# Refining a minibinder against a DUF1806 family protein

Our target is a DUF1806 family protein, with this sequence: MKAIKKEDVQASLETFLNQPVYIHLETTTGSYSAHKDEQNMTVVAYIRNAKVACSRAKITGEGPFRAGLKTEDGWIYAEGLTDYTVDDEGRLLLAGYLPGGKLAISLQISKKPFAV

We start from this minibinder: DRLKRELIREIKKVLARFEKKKPGDRMAKFMLANLDDFVSGLTKEEQAELLAAIKKNDAEFLKALKKIQAEKADEPGIQTLFTLLIIITKSVQ

Here is the predicted structure of the unmutated complex.
Amino acid sequence: MKAIKKEDVQASLETFLNQPVYIHLETTTGSYSAHKDEQNMTVVAYIRNAKVACSRAKITGEGPFRAGLKTEDGWIYAEGLTDYTVDDEGRLLLAGYLPGGKLAISLQISKKPFAV
Amino acid sequence: DRLKRELIREIKKVLARFEKKKPGDRMAKFMLANLDDFVSGLTKEEQAELLAAIKKNDAEFLKALKKIQAEKADEPGIQTLFTLLIIITKSVQ
């Protein structure tokens, strides 16, 4: 997992355009609390395996970065992104880490469904 | 909790091997920063299953990680950490 280079992530995003893809989007307050039933919010938003086709994809900013995916009738948007990797299954994994390395956000794109 | 501490200790060994094999890759550093949260998000049964598997070998650990990740597919907040640890373990296998 490497610090985002905007041009490399942009090129990877474009390999997913105009075909069915699966989206994983996960946000958190920076802690996955062990007390899931308390008043603490540990996950703010969660999407796993939303199947979409995107006509446009853009990564912008100078760090932290923002990613936008234009779906048929809407947008998928994530910000606070700092790092990326393309794994051995060809999945694009974008992540935003807070100071100290706590995971705050992840946007992941795959041509195959994520494990369920 | 002794089970949690033992599992964390064993996972740290996997992370150390990854850092040695891929010294410019930040994934192990980020996994380490989130490791307590990851293990705390597991049931005791899941912790025990992972501990038993990691003590056997990397292939068994990878198999158990994938199995538990799939079983927890409706649990937000932990799926990315599973994915990171699976990628790390594959790299050092």

Every structure and outcome here is a computational prediction about the interface, and none is a measurement.

## Binder helices 4 and 2 and the loop before helix 5

We begin with glutamine in place of Lys66, a residue of binder helix 4 that makes no lasting contact with the target. The calculation is indifferent, so the starting design remains the running best. Glutamine does not engage the target either, which probably explains the tie.

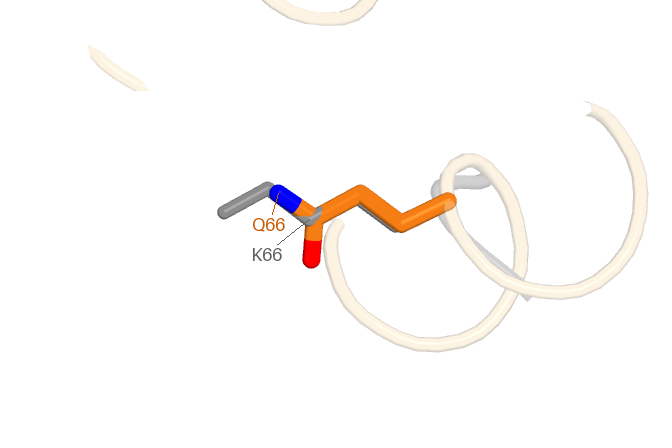
Glutamine in place of Lys66, with the old side chain gray and the new one orange; target residues, blue in these close-ups, are too distant to appear. In every panel, a dashed line is a polar contact in that particular model; a bond that most other predictions lack is treated as absent in the text.

Now take arginine in place of Phe30, together with serine in place of Ala73. Phe30, in helix 2, lies against the target's Asp83, Tyr97 and Gly101. Ala73, in the loop before helix 5, makes a backbone hydrogen bond to target Tyr46 and touches Val116.

This design outperforms the start in silico, and both substitutions enter the running best. Arg30 stays against target Tyr97 and forms a salt bridge with Asp83, while Ser73 repeats alanine's contacts. Giving a carboxylate a positive partner is the likely gain, although this design alone cannot separate the substitutions.

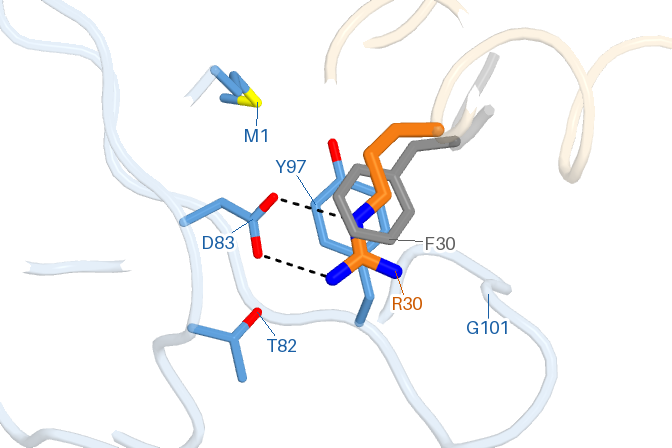
Arginine in place of Phe30, with target Asp83, Tyr97 and Gly101.

Next come alanine in place of Ser73 and glycine in place of Pro76. Within this loop, the serine meets target Tyr46 and Val116, and the proline rests on Val43 and Tyr46. The result is level, and the running best stands. Ala73 keeps the backbone bond, which needs no particular side chain, while Gly76 only grazes the target. That the serine can go suggests that arginine drove the earlier gain.

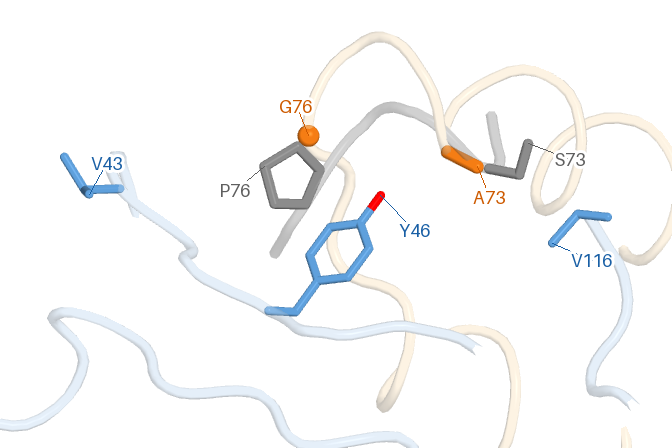
Alanine in place of Ser73 and glycine in place of Pro76, with target Val43, Tyr46 and Val116.

## Around the target's Glu26 and Asp83

What about serine in place of Thr80? This helix 5 threonine hydrogen-bonds to target Glu26 through both backbone and side chain, bonds to Gln108, and nestles against Leu103 and Ser106.

The design is disfavored by the calculation, so threonine stays. Serine finds hydrogen bonds to target His24, Glu26 and Ser106, but gives up the backbone bond, the Gln108 bond and the packing. Threonine's methyl group may both fill space and help orient the hydroxyl.

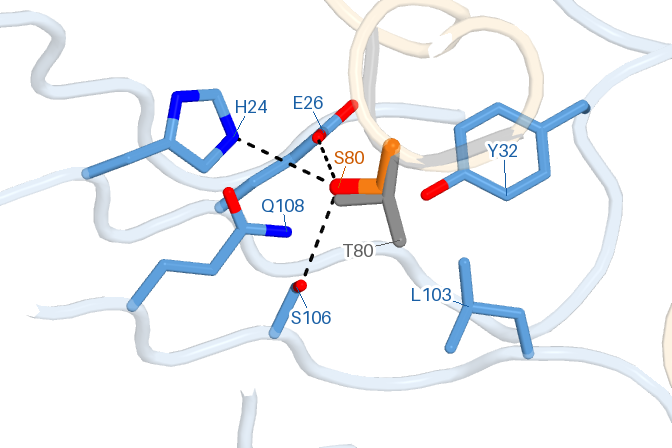
Serine in place of Thr80, with target His24, Glu26, Leu103, Ser106 and Gln108.

In the loop, consider tyrosine in place of Gly77, whose backbone hydrogen-bonds to target Glu26. The design ties in silico and is not carried forward. Tyr77 loses that bond but leans on target Tyr32, so the exchange may roughly balance.

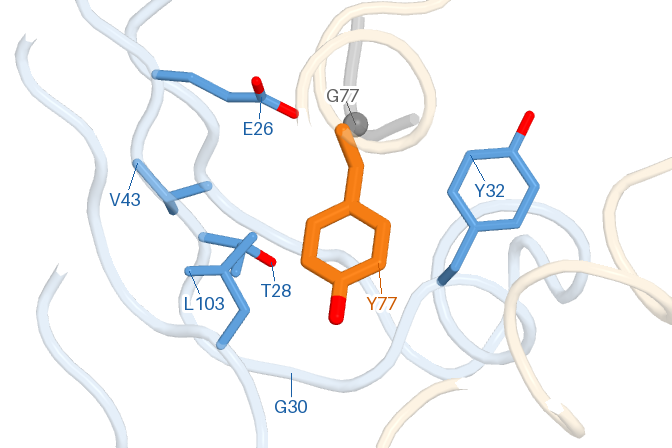
Tyrosine in place of Gly77, with target Glu26, Tyr32 and Val43.

Back on helix 2, we have isoleucine in place of Arg30, which pairs with target Asp83 and touches Tyr97. This underperforms by a wide margin in silico, and arginine stays. Isoleucine contacts target Met1 and Tyr97, but the salt bridge is gone, and binder Arg26 loses touch with target Lys2 and Ala3. Nonpolar contact apparently cannot replace charge pairing here.

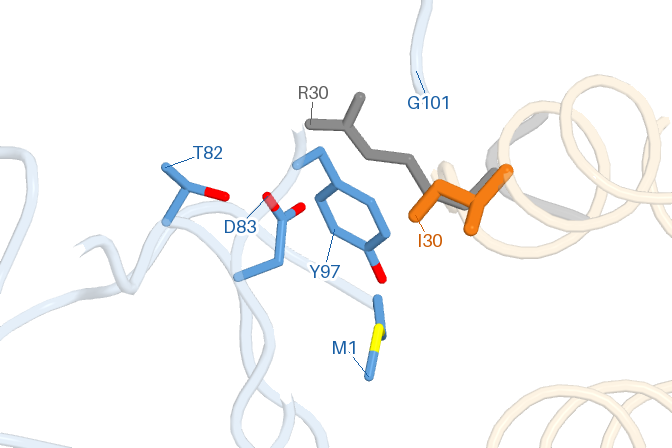
Isoleucine in place of Arg30, with target Met1, Asp83 and Tyr97.

## Around the target's Met1 and Tyr46

The next design has isoleucine in place of Met27 and glycine in place of Pro76. Met27, in helix 2, touches target Met1 and Thr85, while Pro76 meets Val43 and Tyr46. The calculation has no real preference, and neither is kept. Ile27 retains the Met1 contact, and Gly76 merely brushes its target neighbors, so the lost packing seems dispensable.

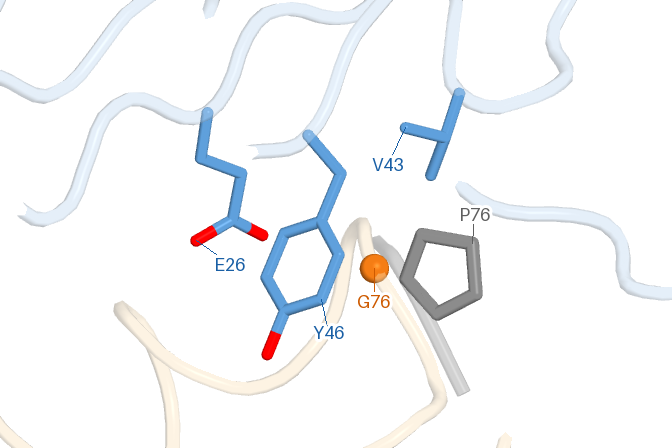
Glycine in place of Pro76, with target Glu26, Val43 and Tyr46.

On helix 5, take phenylalanine in place of Leu84, which touches target Met1. The calculation favors this design, and it becomes the running best. The ring keeps Met1 and also reaches target Leu93 and Ala95. It plausibly covers a hydrophobic patch that leucine is too small to span, though contacts shift elsewhere too, including a new backbone bond from binder Gln79 to target Glu26.

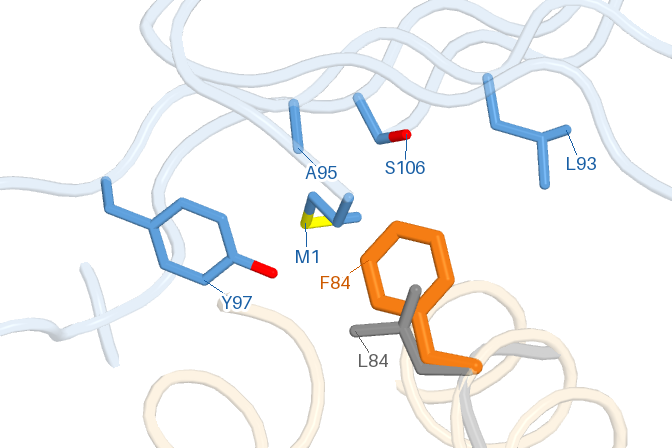
Phenylalanine in place of Leu84, with target Met1, Leu93 and Ala95.

## Where the binder's loop enters helix 5

Now we have asparagine in place of Ile78, a loop residue whose backbone bonds to target Glu26. The computed outcome is essentially unchanged, and isoleucine remains. Asn78 only skims Glu26, and binder Pro76 and Gln79 lose their packing against target Tyr46. The contacts do not explain why these losses are tolerated.

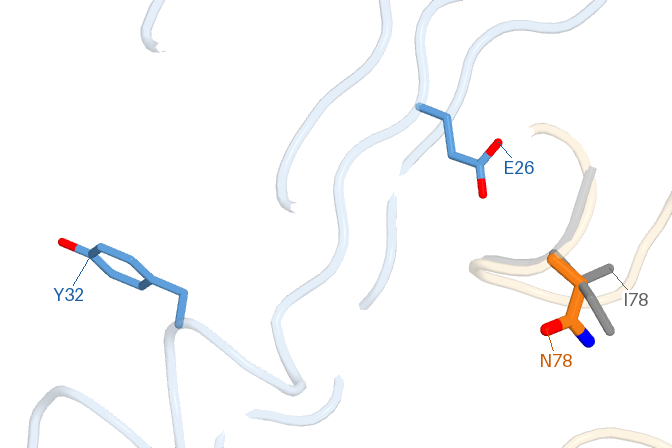
Asparagine in place of Ile78, with target Glu26 and Tyr32.

Consider tyrosine in place of Ser73 along with asparagine in place of Thr80. Recall that Ser73 meets target Tyr46 and Val116, while Thr80 bonds to Glu26 and Gln108 and fits against Leu103 and Ser106.

The pair is strongly disfavored by the calculation and is dropped. Tyr73 loses serine's contacts and hardly reaches target Arg48. Asn80 hydrogen-bonds to target Glu26, Ser106 and Gln108 but lacks threonine's packing, and binder positions 78 to 80 lose their backbone bonds to Glu26. The segment seems to sit less well, and either substitution could be responsible.

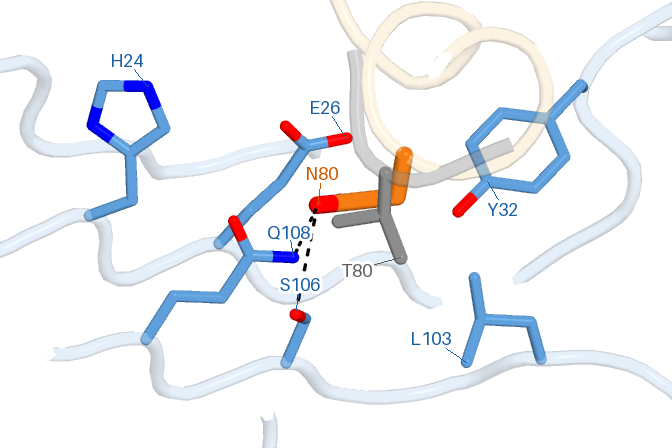
Asparagine in place of Thr80, with target Glu26, Leu103, Ser106 and Gln108.

What happens with just lysine in place of Thr80, the partner of target Glu26 and Gln108? The design underperforms heavily in silico, so the running best holds. Lysine lies along target Leu103 and Ser106, but makes none of threonine's hydrogen bonds and no salt bridge to Glu26. Binder Ser73 and Ile78 lose their backbone bonds to the target as well. The site appears to need hydrogen bonding and compact packing together.

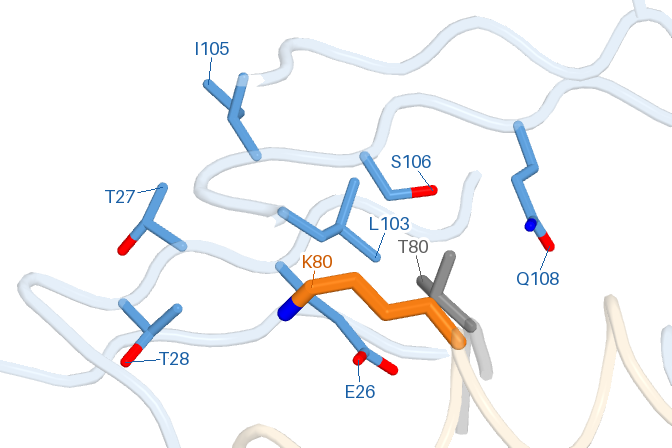
Lysine in place of Thr80, with target Glu26, Leu103, Ser106 and Gln108.

Next is proline in place of Gly77, the loop glycine bonded through its backbone to target Glu26. The calculation disfavors it, and glycine stays. Pro77 gains a backbone bond to target Tyr32 and touches Tyr32 and Val43, but binder positions 77 to 79 lose their backbone bonds to Glu26. Proline has no amide hydrogen to donate and restricts the backbone, which may explain why it costs something where tyrosine does not.

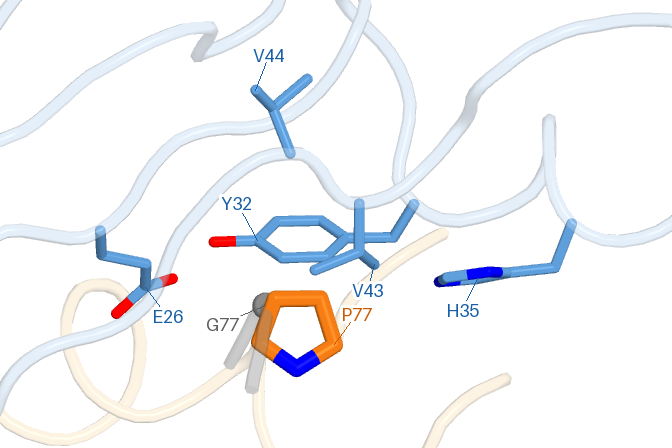
Proline in place of Gly77, with target Glu26, Tyr32 and Val43.

## Binder helices 2 and 5 and their adjoining loops

Here we have isoleucine in place of Arg30, with valine in place of Thr89. Arg30 engages target Asp83 and Tyr97, whereas Thr89, in helix 5, has no persistent target partner.

This design underperforms in silico, and neither substitution is kept. Val89 makes no lasting contact, Ile30 again trades the salt bridge for contact with target Met1, and binder Phe84 slips off target Leu93. The missing charge pair is the likely cause. The penalty is smaller than with isoleucine alone, but the running best has changed since then, so we cannot credit valine.

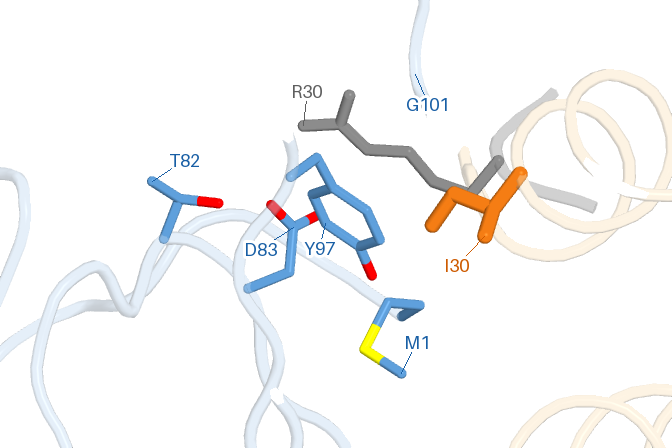
Isoleucine in place of Arg30, shown beside target Met1, Asp83 and Tyr97.

Now take valine in place of Glu75, a loop residue in glancing contact with target Tyr46. This design is favored by the calculation and becomes the running best. Valine's contact is just as faint, and binder Pro76 loses touch with target Val44, so the contacts offer no explanation. Removing a negative charge from a loop that approaches target Glu26 might help, but that is conjecture.

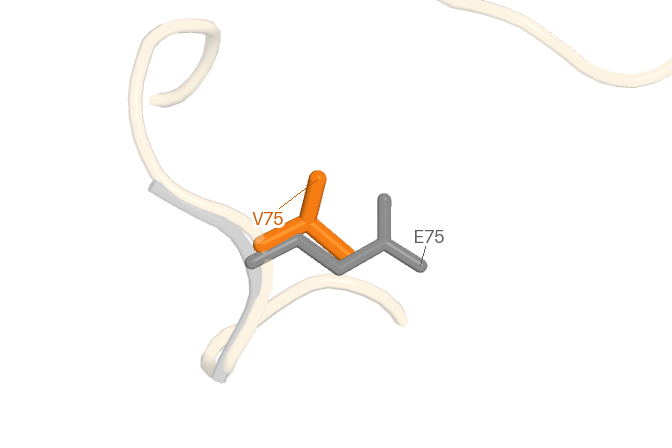
Valine in place of Glu75, with no target residue near enough to be drawn.

Just before helix 2, consider phenylalanine in place of Asp25, which hydrogen-bonds to the backbone of target Met1. The calculation disfavors this sharply, and aspartate stays. Phe25 scarcely meets Met1, and binder Arg26 loses contact with target Lys2. The ring cannot reproduce aspartate's hydrogen bond, which probably helps hold the start of the target chain against the binder.

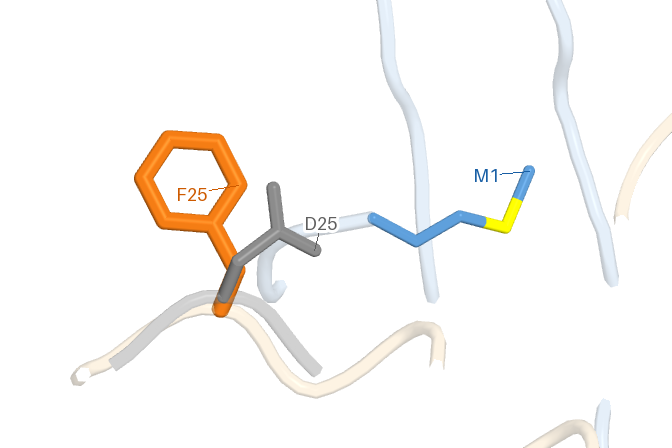
Phenylalanine in place of Asp25, with target Met1.

Nearby, we have leucine in place of Met27, which rests against target Met1 and Thr85. The design comes out about even in silico, so methionine remains. Like isoleucine, leucine keeps Met1 and loses Thr85, suggesting that several hydrophobic side chains can serve here.

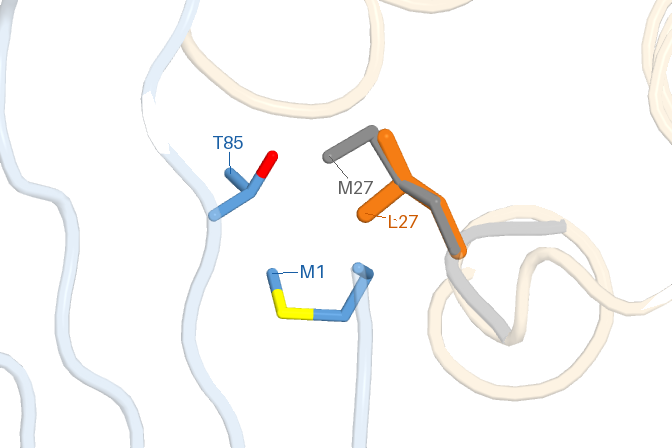
Leucine in place of Met27, with target Met1 and Thr85.

## The interface as a whole

The overall best design has arginine in place of Phe30, serine in place of Ala73, valine in place of Glu75 and phenylalanine in place of Leu84. It far outperforms the start in silico, and its interface is predicted with confidence.

Here is its sequence: DRLKRELIREIKKVLARFEKKKPGDRMAKRMLANLDDFVSGLTKEEQAELLAAIKKNDAEFLKALKKIQAEKSDVPGIQTLFTFLIIITKSVQ

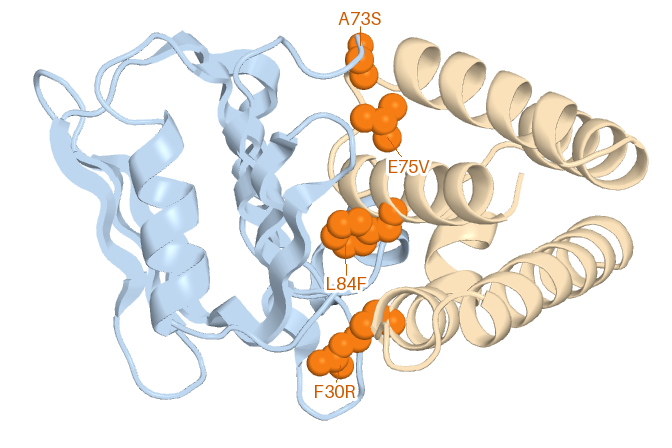
The final complex, with the target pale blue, the binder pale orange and the side chains that differ from the start as orange spheres.

So what does this target want? Around binder helix 2, the predictions favor specific polar partners: aspartate at 25 for the backbone of target Met1, and arginine at 30 for target Asp83. On helix 5, they favor threonine at 80, which bonds to target Glu26 and Gln108 while fitting against Leu103, and phenylalanine at 84, covering target Met1, Leu93 and Ala95.

In the loop before that helix, they favor a backbone able to bond to target Glu26 and, for unclear reasons, valine over glutamate at 75. Binder positions 27, 66, 76 and 78 tolerate the substitutions tried. Binder Arg26, Asn34, Asp37, Gln79 and Lys90 also make polar contacts, but their importance is untested.

The predictions argue against nonpolar side chains at 25 or 30, proline at 77, and any replacement at 80 that sacrifices either the hydrogen bonds or the close fit.